# Tuning an antibody Fv against an olive cadherin domain-containing protein

The target was a cadherin domain-containing protein from Olea europaea subsp. europaea.

Target sequence: MGLIHVCLLNGSQVSLVLIDRSCGYLRFVDTVMKEFSFDPAKVAVTMKYVLNSDLPPITIKSDENVLSYMVLKDMSHDPAKYPIRIEVTTADIEKQPIALSIDVQSNEHGFH

Starting Fv, numbered sequentially along each chain: VH: EVKLLESGPGLVAPSESLSITCTISGFPGTSENFSWIRQPPGKGLEWLGVITSFGSAYFNSLFKSRLSITRDNSKSQVFLEMDSLQTDDTAMYYCAKLTWETFTFYWGQGTSVTVSS VL: EIVMTQSPKFMSTSIGDRVNITCKATQNENGARTWYQQKPGQSPQALIFLDKNRNTGVPARFTGSGSGTDFTLTINNVKSEDLADYFCLQFFFLPFTFGSGTKLEIK

Backbone model:
Amino acid sequence: MGLIHVCLLNGSQVSLVLIDRSCGYLRFVDTVMKEFSFDPAKVAVTMKYVLNSDLPPITIKSDENVLSYMVLKDMSHDPAKYPIRIEVTTADIEKQPIALSIDVQSNEHGFH
Amino acid sequence: EVKLLESGPGLVAPSESLSITCTISGFPGTSENFSWIRQPPGKGLEWLGVITSFGSAYFNSLFKSRLSITRDNSKSQVFLEMDSLQTDDTAMYYCAKLTWETFTFYWGQGTSVTVSS
Amino acid sequence: EIVMTQSPKFMSTSIGDRVNITCKATQNENGARTWYQQKPGQSPQALIFLDKNRNTGVPARFTGSGSGTDFTLTINNVKSEDLADYFCLQFFFLPFTFGSGTKLEIK
């Protein structure tokens, strides 16, 4: 097994990372989160790439999708080909009721 | 003209191993990806695996424990090894050039393998 | 694994007819689908790639269509040389999988 160059696009940011070709989906997501310093407790990512302009973008959402992508990259010879576009969504923490806040030590420590 | 020619043993006894060579001519030998595909008599096609130009191999999980795919770019050859053959491994075996831009196979002529005691 | 179910398995038709061969995938791959023709005693040859594009030398009477999980190969104005087995292929998820096949016979 070996490393595959993966080009990641986050808006105008471009990052070329090395990912093990045997990487599973959850580890792939973790690599993306770490590369862009995303907090997985506060955001979710959607990963898409274009195989061919005649087809809709492909979403990476499973171990099978990651394997398909890695094989495609391994066959393509171009480390920048098939860049993955990162789409980020956030949870709206400000709308959570205060009554649902739980402090392990006590309630007064949970309100900063 | 691109040509893919499979060469194999023809007849194999049950539980023995299969070795097939694909010899490629008519294009540069180092930048292409090759698959092995088989067709049991009167049945559909089964994809066995692929070897990339970098020498990485990926396998159909149904066969993964029994398969090895390797290449020798200096000889323009790709090799299929399969262990523990049984009668249901009787098939026409093809090598095929994978054209990744169009995701199509360009097929060799095939070699017939019969597994019989 | 993606299972590719073709329909019909067998079809007998007349010269000049229109034939539809369907292929249904167990998942939507949004990927590359290919149709192959295998004439008796020959290796398969690509007809259609990337769902709808004709391969070099393929007559215009062969067309590919479909989306999602459902794909169709249409043969307009069937000719005697169209006697063959026809296979779809999904070329996206490993393992790559072929449809179960359709044998077309000409009356």

All structures and binding outcomes here are computed predictions, with no experiment behind them.

## Around target V71, D74 and M75

The first variant was heavy N33S + light L94I. Heavy N33 had rested on target M75 and hydrogen-bonded to its backbone, while light L94 lay against target L67 and V71. Predicted engagement of the target persisted essentially unchanged, so the starting design remained the parent sequence. The serine touched M75 without the hydrogen bond, and the isoleucine kept V71, left L67 and made a backbone bond to target S68. Modest losses and gains may have cancelled out.

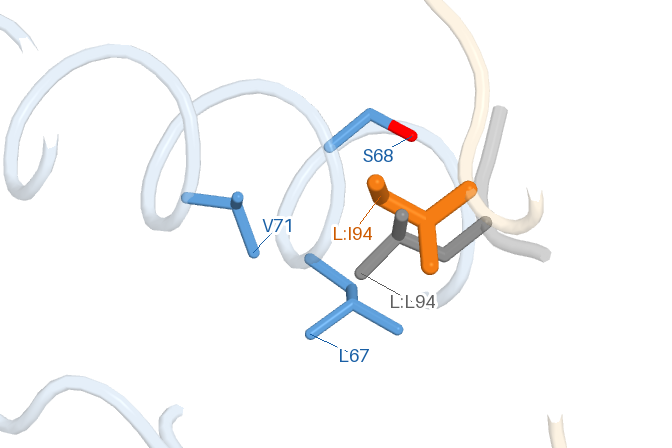
Light L94I beside target L67, S68 and V71, with the old side chain gray, the new one orange and target residues blue. Throughout, dashed lines are the polar contacts of just the one model drawn; the text goes by what most predictions agree on, which may be fewer bonds.

Heavy S31G + N33L changed the same M75 contact along with a serine that grazed target H77. Once these swaps were introduced, the modelled interaction weakened sharply, and they were dropped. No reliable pose emerged. Leucine may fit poorly where a small polar residue meets the target backbone, or glycine may have loosened the loop.

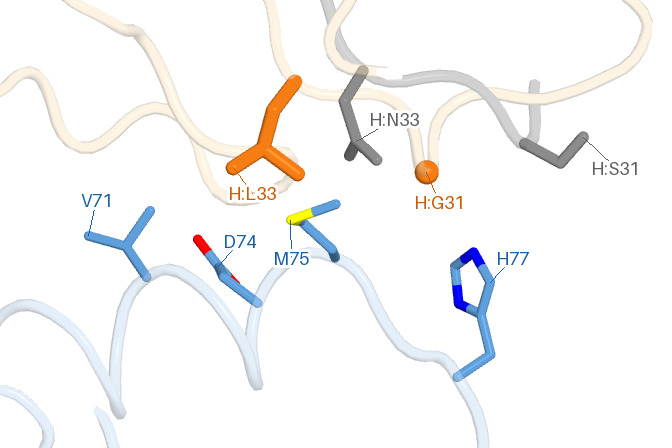
Heavy S31G + N33L near target V71, D74, M75 and H77.

Heavy Y58V replaced a tyrosine that hydrogen-bonded to target R21 and D74 and leaned on V71 and D74. Scoring suggested far poorer binding, and the parent sequence stayed. The complex could not be placed with confidence, but valine has neither the ring's reach nor its hydroxyl, so it probably gave up both kinds of contact.

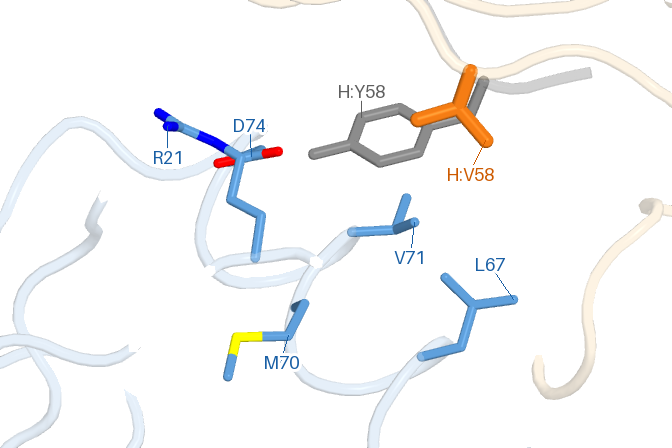
Heavy Y58V among target R21, L67, M70, V71 and D74.

## The CDR2 loops and light CDR3

Light D51S altered a residue that only brushed target L55. Computed engagement stayed about level, and the swap was not kept. The serine had no stable target contact, and the backbone bond to target S68 moved from light F92 to light L94. The aspartate's charge apparently contributed little.

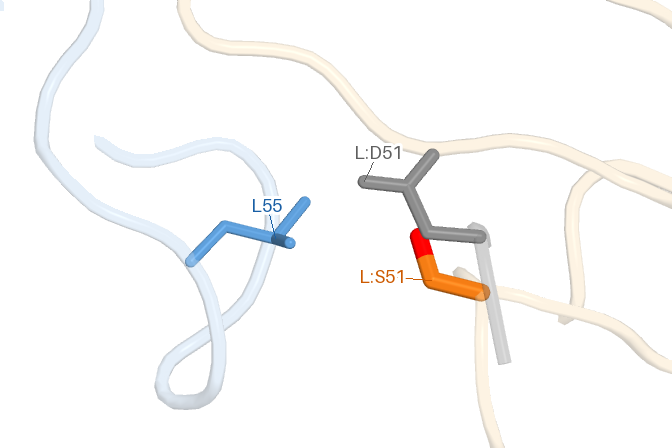
Light D51S next to target L55.

Heavy S56N exchanged a serine that hydrogen-bonded to target R21 and D74. With this swap in place, the predicted interaction strengthened, and the variant became the parent sequence. Asparagine kept the bond to D74 and, although it lost the one to R21, packed against both residues. Heavy F54 also reached D74. The longer amide probably filled this polar site more closely.

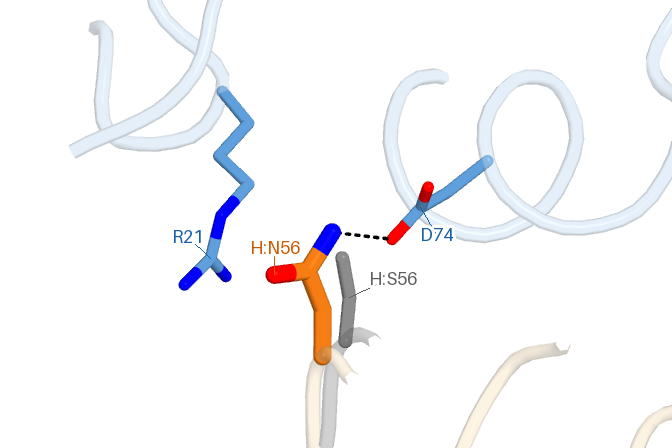
Heavy S56N with target R21 and D74.

Light L94P replaced the leucine lying on target L67 and V71. The prediction was poorer binding, so leucine stayed. Proline touched target S68 and V71, while heavy W100 lost target S76. Leaving L67 had been tolerated in the isoleucine variant, so proline's rigid backbone and missing amide hydrogen seemed the likelier problem.

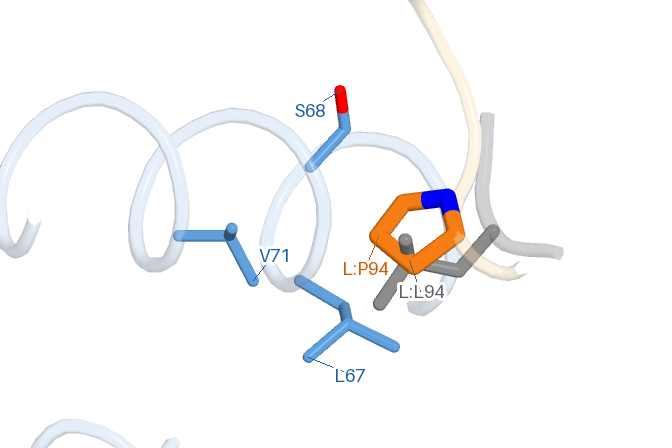
Light L94P against target L67, S68 and V71.

Heavy F54I + Y58F changed the phenylalanine covering target D74 and H77 and the tyrosine bonded to target R21 and D74. Modelled engagement waned greatly, and the pair was discarded. Both new residues preserved the old packing, but the hydrogen bonds from position 58 vanished, and heavy N56 lost R21. That pointed to the tyrosine hydroxyl, although the two swaps were not separated.

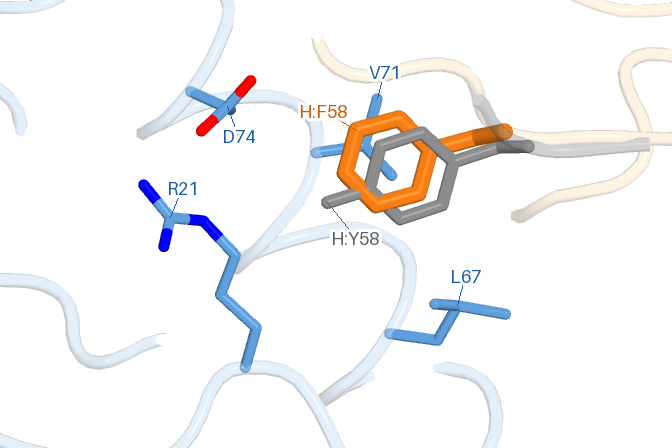
Heavy Y58F facing target R21, L67, V71 and D74.

## The CDR3 loops and the patch at target D74

In heavy L98I + light F92N, the leucine had contacted target M75, and the phenylalanine had lain on target I58 and S68 with a backbone bond to S68. Once both were replaced, the computed interaction strengthened, and both swaps were carried forward. Heavy I98 hardly reached M75, whereas light N92 hydrogen-bonded to target Y49 and touched L51. Light F93 took over I58, and heavy F103 gained target Y82. A polar partner for the Y49 hydroxyl was a plausible explanation, but neither swap was tested alone.

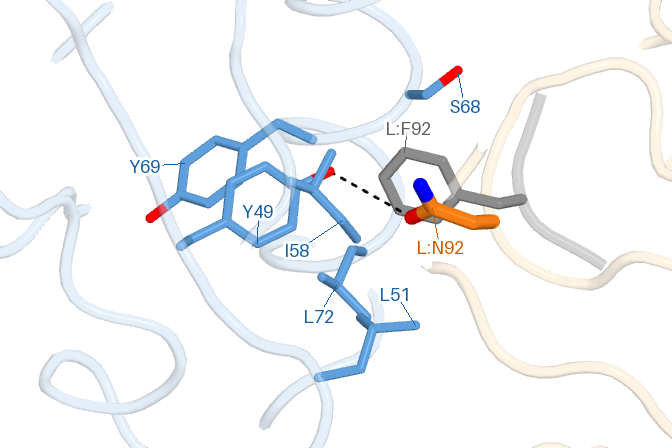
Light F92N among target Y49, L51, I58, S68, Y69 and L72.

Next came heavy S31L + F54V. In this parent sequence, the serine touched target H77 and bonded to it through its own backbone, and the phenylalanine rested on target D74. Scoring suggested much the same binding, and neither swap was adopted. Leucine retained the backbone bond, which needs no particular side chain, while valine only skimmed D74 and H77. The aromatic ring had seemingly added little beside an acidic residue.

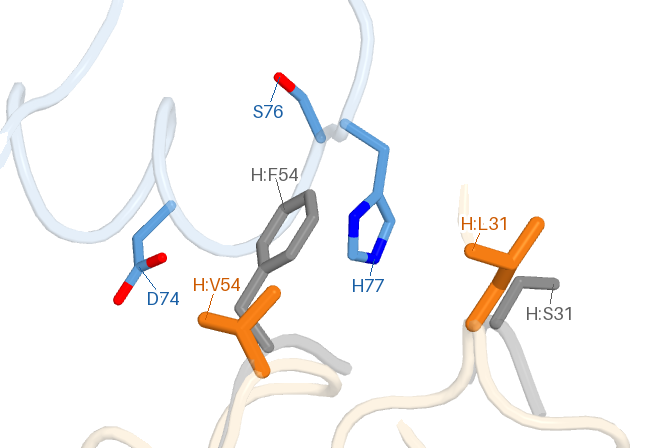
Heavy S31L + F54V near target D74, S76 and H77.

Heavy F54R + light N92H replaced that same ring on target D74, plus the asparagine contacting target Y49 and L51. Predicted engagement intensified, making this the parent sequence. Arginine formed a salt bridge with D74 and hydrogen bonds to the target backbone at D74 and S76. Histidine kept the Y49 bond and nestled against target Y49, L51, S68 and L72. Either could have helped, arginine by complementing a negative charge and histidine by combining a polar group with a flat packing surface.

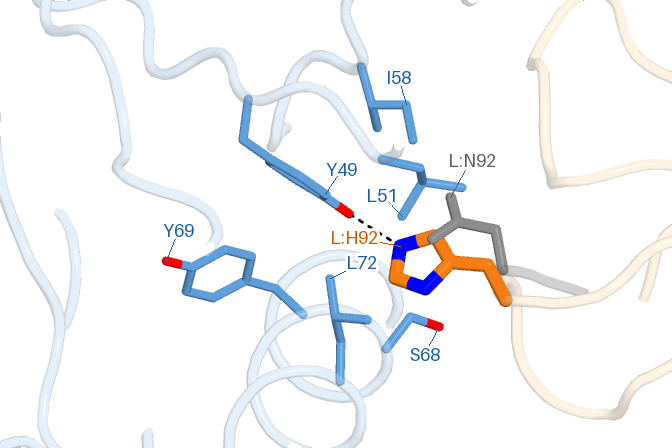
Light N92H among target Y49, L51, I58, S68, Y69 and L72.

Heavy V50N + light F93W changed a valine at the fringe of target V71 and M75 and a phenylalanine on target I58. After these swaps the modelled interaction weakened, and they were set aside. Asparagine remained marginal, and tryptophan added target N65 and S68. However, the salt bridge from heavy E101 to target K81 disappeared, as did light F91's contact with M75. The bulkier ring, or an amide in hydrophobic surroundings, may have shifted the fit.

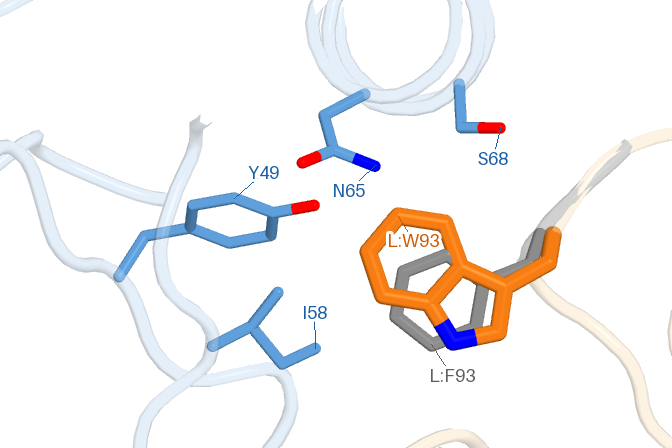
Light F93W beside target Y49, I58, N65 and S68.

Heavy S31Q + T52M involved the serine whose backbone bonded to target H77 and a threonine that hydrogen-bonded to target D74 while touching D74 and M75. Binding was predicted to be much poorer, so the parent sequence stood. Methionine kept the packing without the bond, and glutamine scarcely met H77. Heavy N33 lost M75, and heavy R54 sat close to the like charge of target R21. A long side chain at position 52 probably disturbed this polar cluster, though glutamine may have contributed.

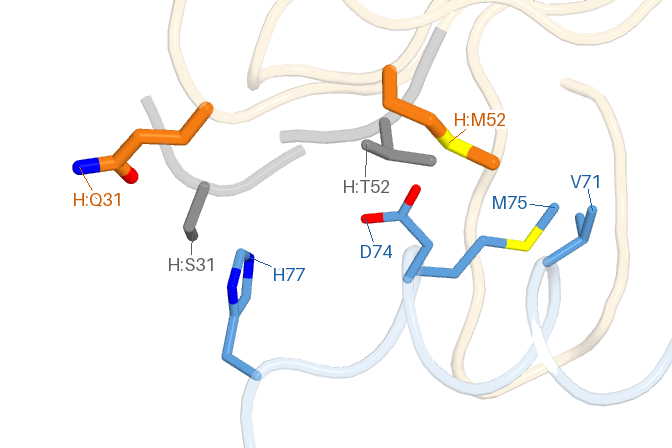
Heavy S31Q + T52M with target V71, D74, M75 and H77.

## Light CDR1 and the heavy-chain contacts

In light G31P + L94Y, the glycine had grazed target L51 and L55, and the leucine had covered target L67 and V71, by now with a backbone bond to S68. Computed engagement waned, and the variant was dropped. Proline made no lasting contact, and tyrosine held L67 and S68 but left V71. The heavy E101 salt bridge and light F91 contact were lost again. An oversized ring or a stiffened loop could each have been responsible.

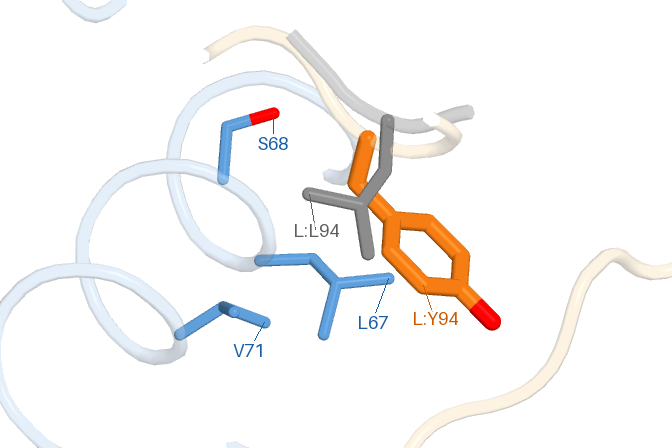
Light L94Y against target L67, S68 and V71.

Light G31M changed only that glycine near target L51 and L55. Once it was introduced, the predicted interaction persisted largely unaltered, and glycine was retained. Methionine merely brushed L55, and light N30 gained a bond to the backbone of target P57. The position appeared to have room for a side chain but little for it to grip.

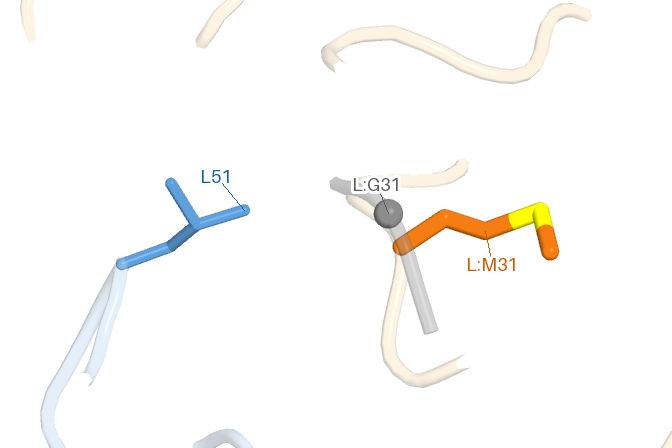
Light G31M near target L51.

Heavy N56S + light D51S reverted the asparagine on target R21 and D74 and replaced the aspartate near target L55. Scoring suggested poorer binding, and the parent sequence was kept. Heavy S56 still bonded to D74 but packed on neither residue, and light S51 found no steady partner. Since D51S alone had been neutral earlier, the reversion was the likely cause.

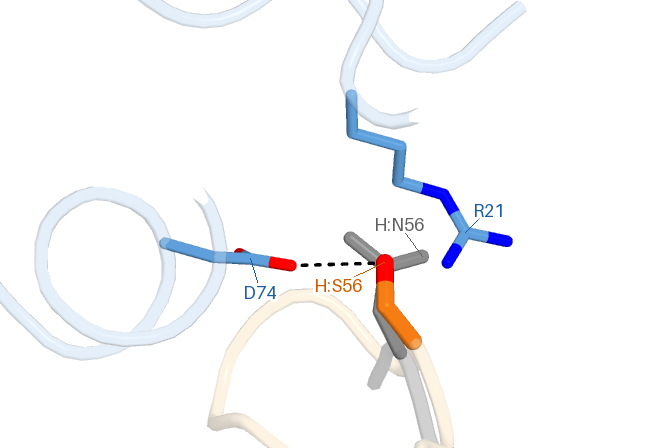
Heavy N56S with target R21 and D74.

Light N30F replaced an asparagine with no consistent target contact in this parent sequence. Modelled engagement held about steady, and the swap was not taken up. Phenylalanine found no partner either, so its extra hydrophobic surface presumably went unused.

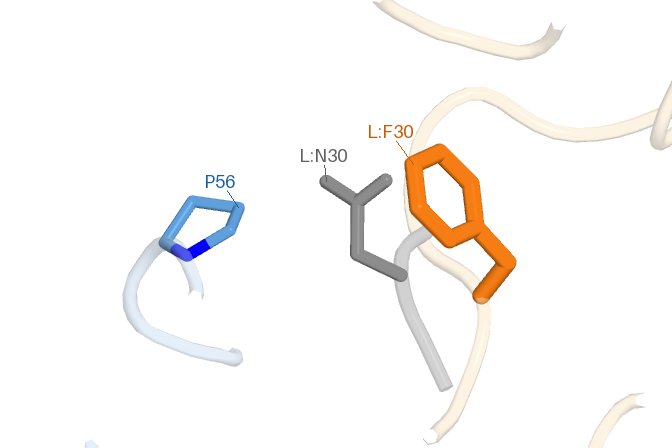
Light N30F near target P56.

Heavy N33L + R54D removed the asparagine bonded to the target M75 backbone and the arginine paired with target D74. With both swaps present, the computed interaction weakened drastically, and they were rejected. There was no trustworthy pose to inspect. Aspartate would be expected to repel D74, but N33L had already appeared in a similar collapse, so either might have been enough.

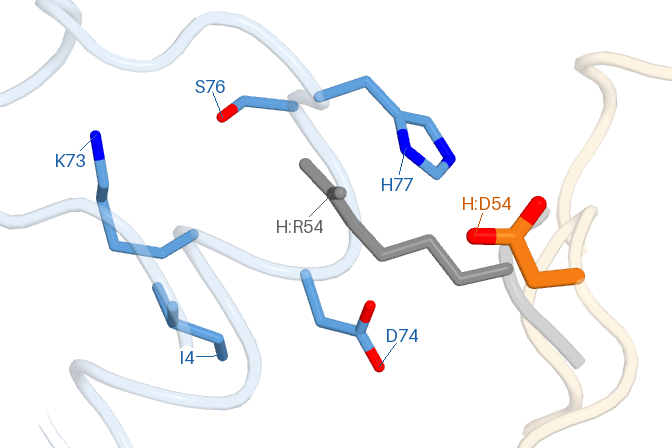
Heavy R54D among target I4, K73, D74, S76 and H77.

Heavy F103L + light A32I changed a ring spanning target L51, L72 and Y82 and an alanine just within reach of target L51 and L55. Predicted binding was poorer, and neither swap was kept. Leucine only grazed Y82, while isoleucine picked up L51. The heavy E101 salt bridge and light F91 contact also went. Most likely the new contact could not replace the ring's broad hydrophobic coverage, though the swaps were only tested together.

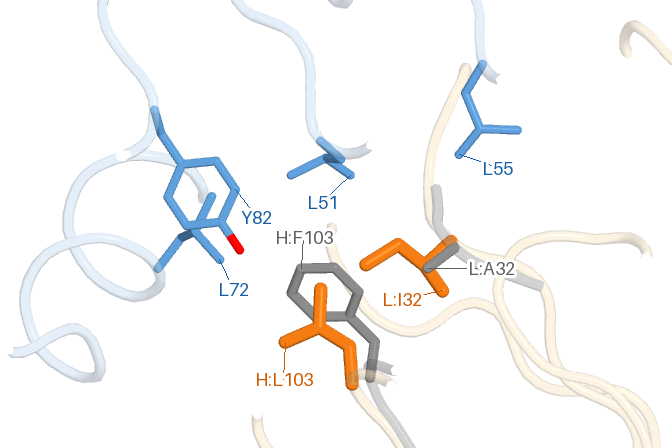
Heavy F103L + light A32I with target L51, L55, L72 and Y82.

## The interface as a whole

The best design carried heavy F54R + S56N + L98I and light F92H. It had a confidently modelled interface and was predicted to bind far better than the start.

Final sequence: VH: EVKLLESGPGLVAPSESLSITCTISGFPGTSENFSWIRQPPGKGLEWLGVITSRGNAYFNSLFKSRLSITRDNSKSQVFLEMDSLQTDDTAMYYCAKITWETFTFYWGQGTSVTVSS VL: EIVMTQSPKFMSTSIGDRVNITCKATQNENGARTWYQQKPGQSPQALIFLDKNRNTGVPARFTGSGSGTDFTLTINNVKSEDLADYFCLQFHFLPFTFGSGTKLEIK

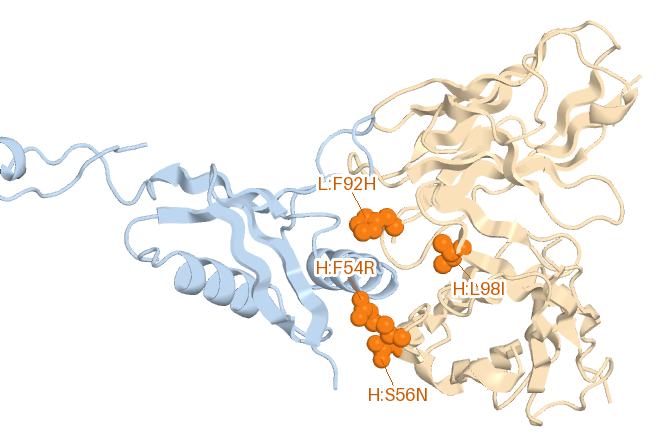
The final complex, with the target pale blue, the binder pale orange and side chains that differ from the start as orange spheres.

The predictions favor a close polar cluster around target D74 and R21, made of threonine at heavy 52, arginine at 54, asparagine at 56 and tyrosine at 58. Single swaps support the choices at 56 and 58, while the others rest on paired variants. Beside target M75, they favor a small polar residue at heavy 33.

On the more hydrophobic side, they favor an aromatic ring at heavy 103 across target L51, L72 and Y82, a histidine at light 92 that both packs and bonds to target Y49, and leucine or isoleucine at light 94 on target V71. Heavy W100 and E101 also contacted the target but were never varied.

They argue against removing hydrogen-bond donors around target D74 or placing an acid beside it, and against leucine at heavy 33 or proline at light 94. Larger rings at light 93 and 94 appeared only in variants predicted to bind less well. The single swaps at light 30, 31 and 51, on the rim of the interface, made little predicted difference.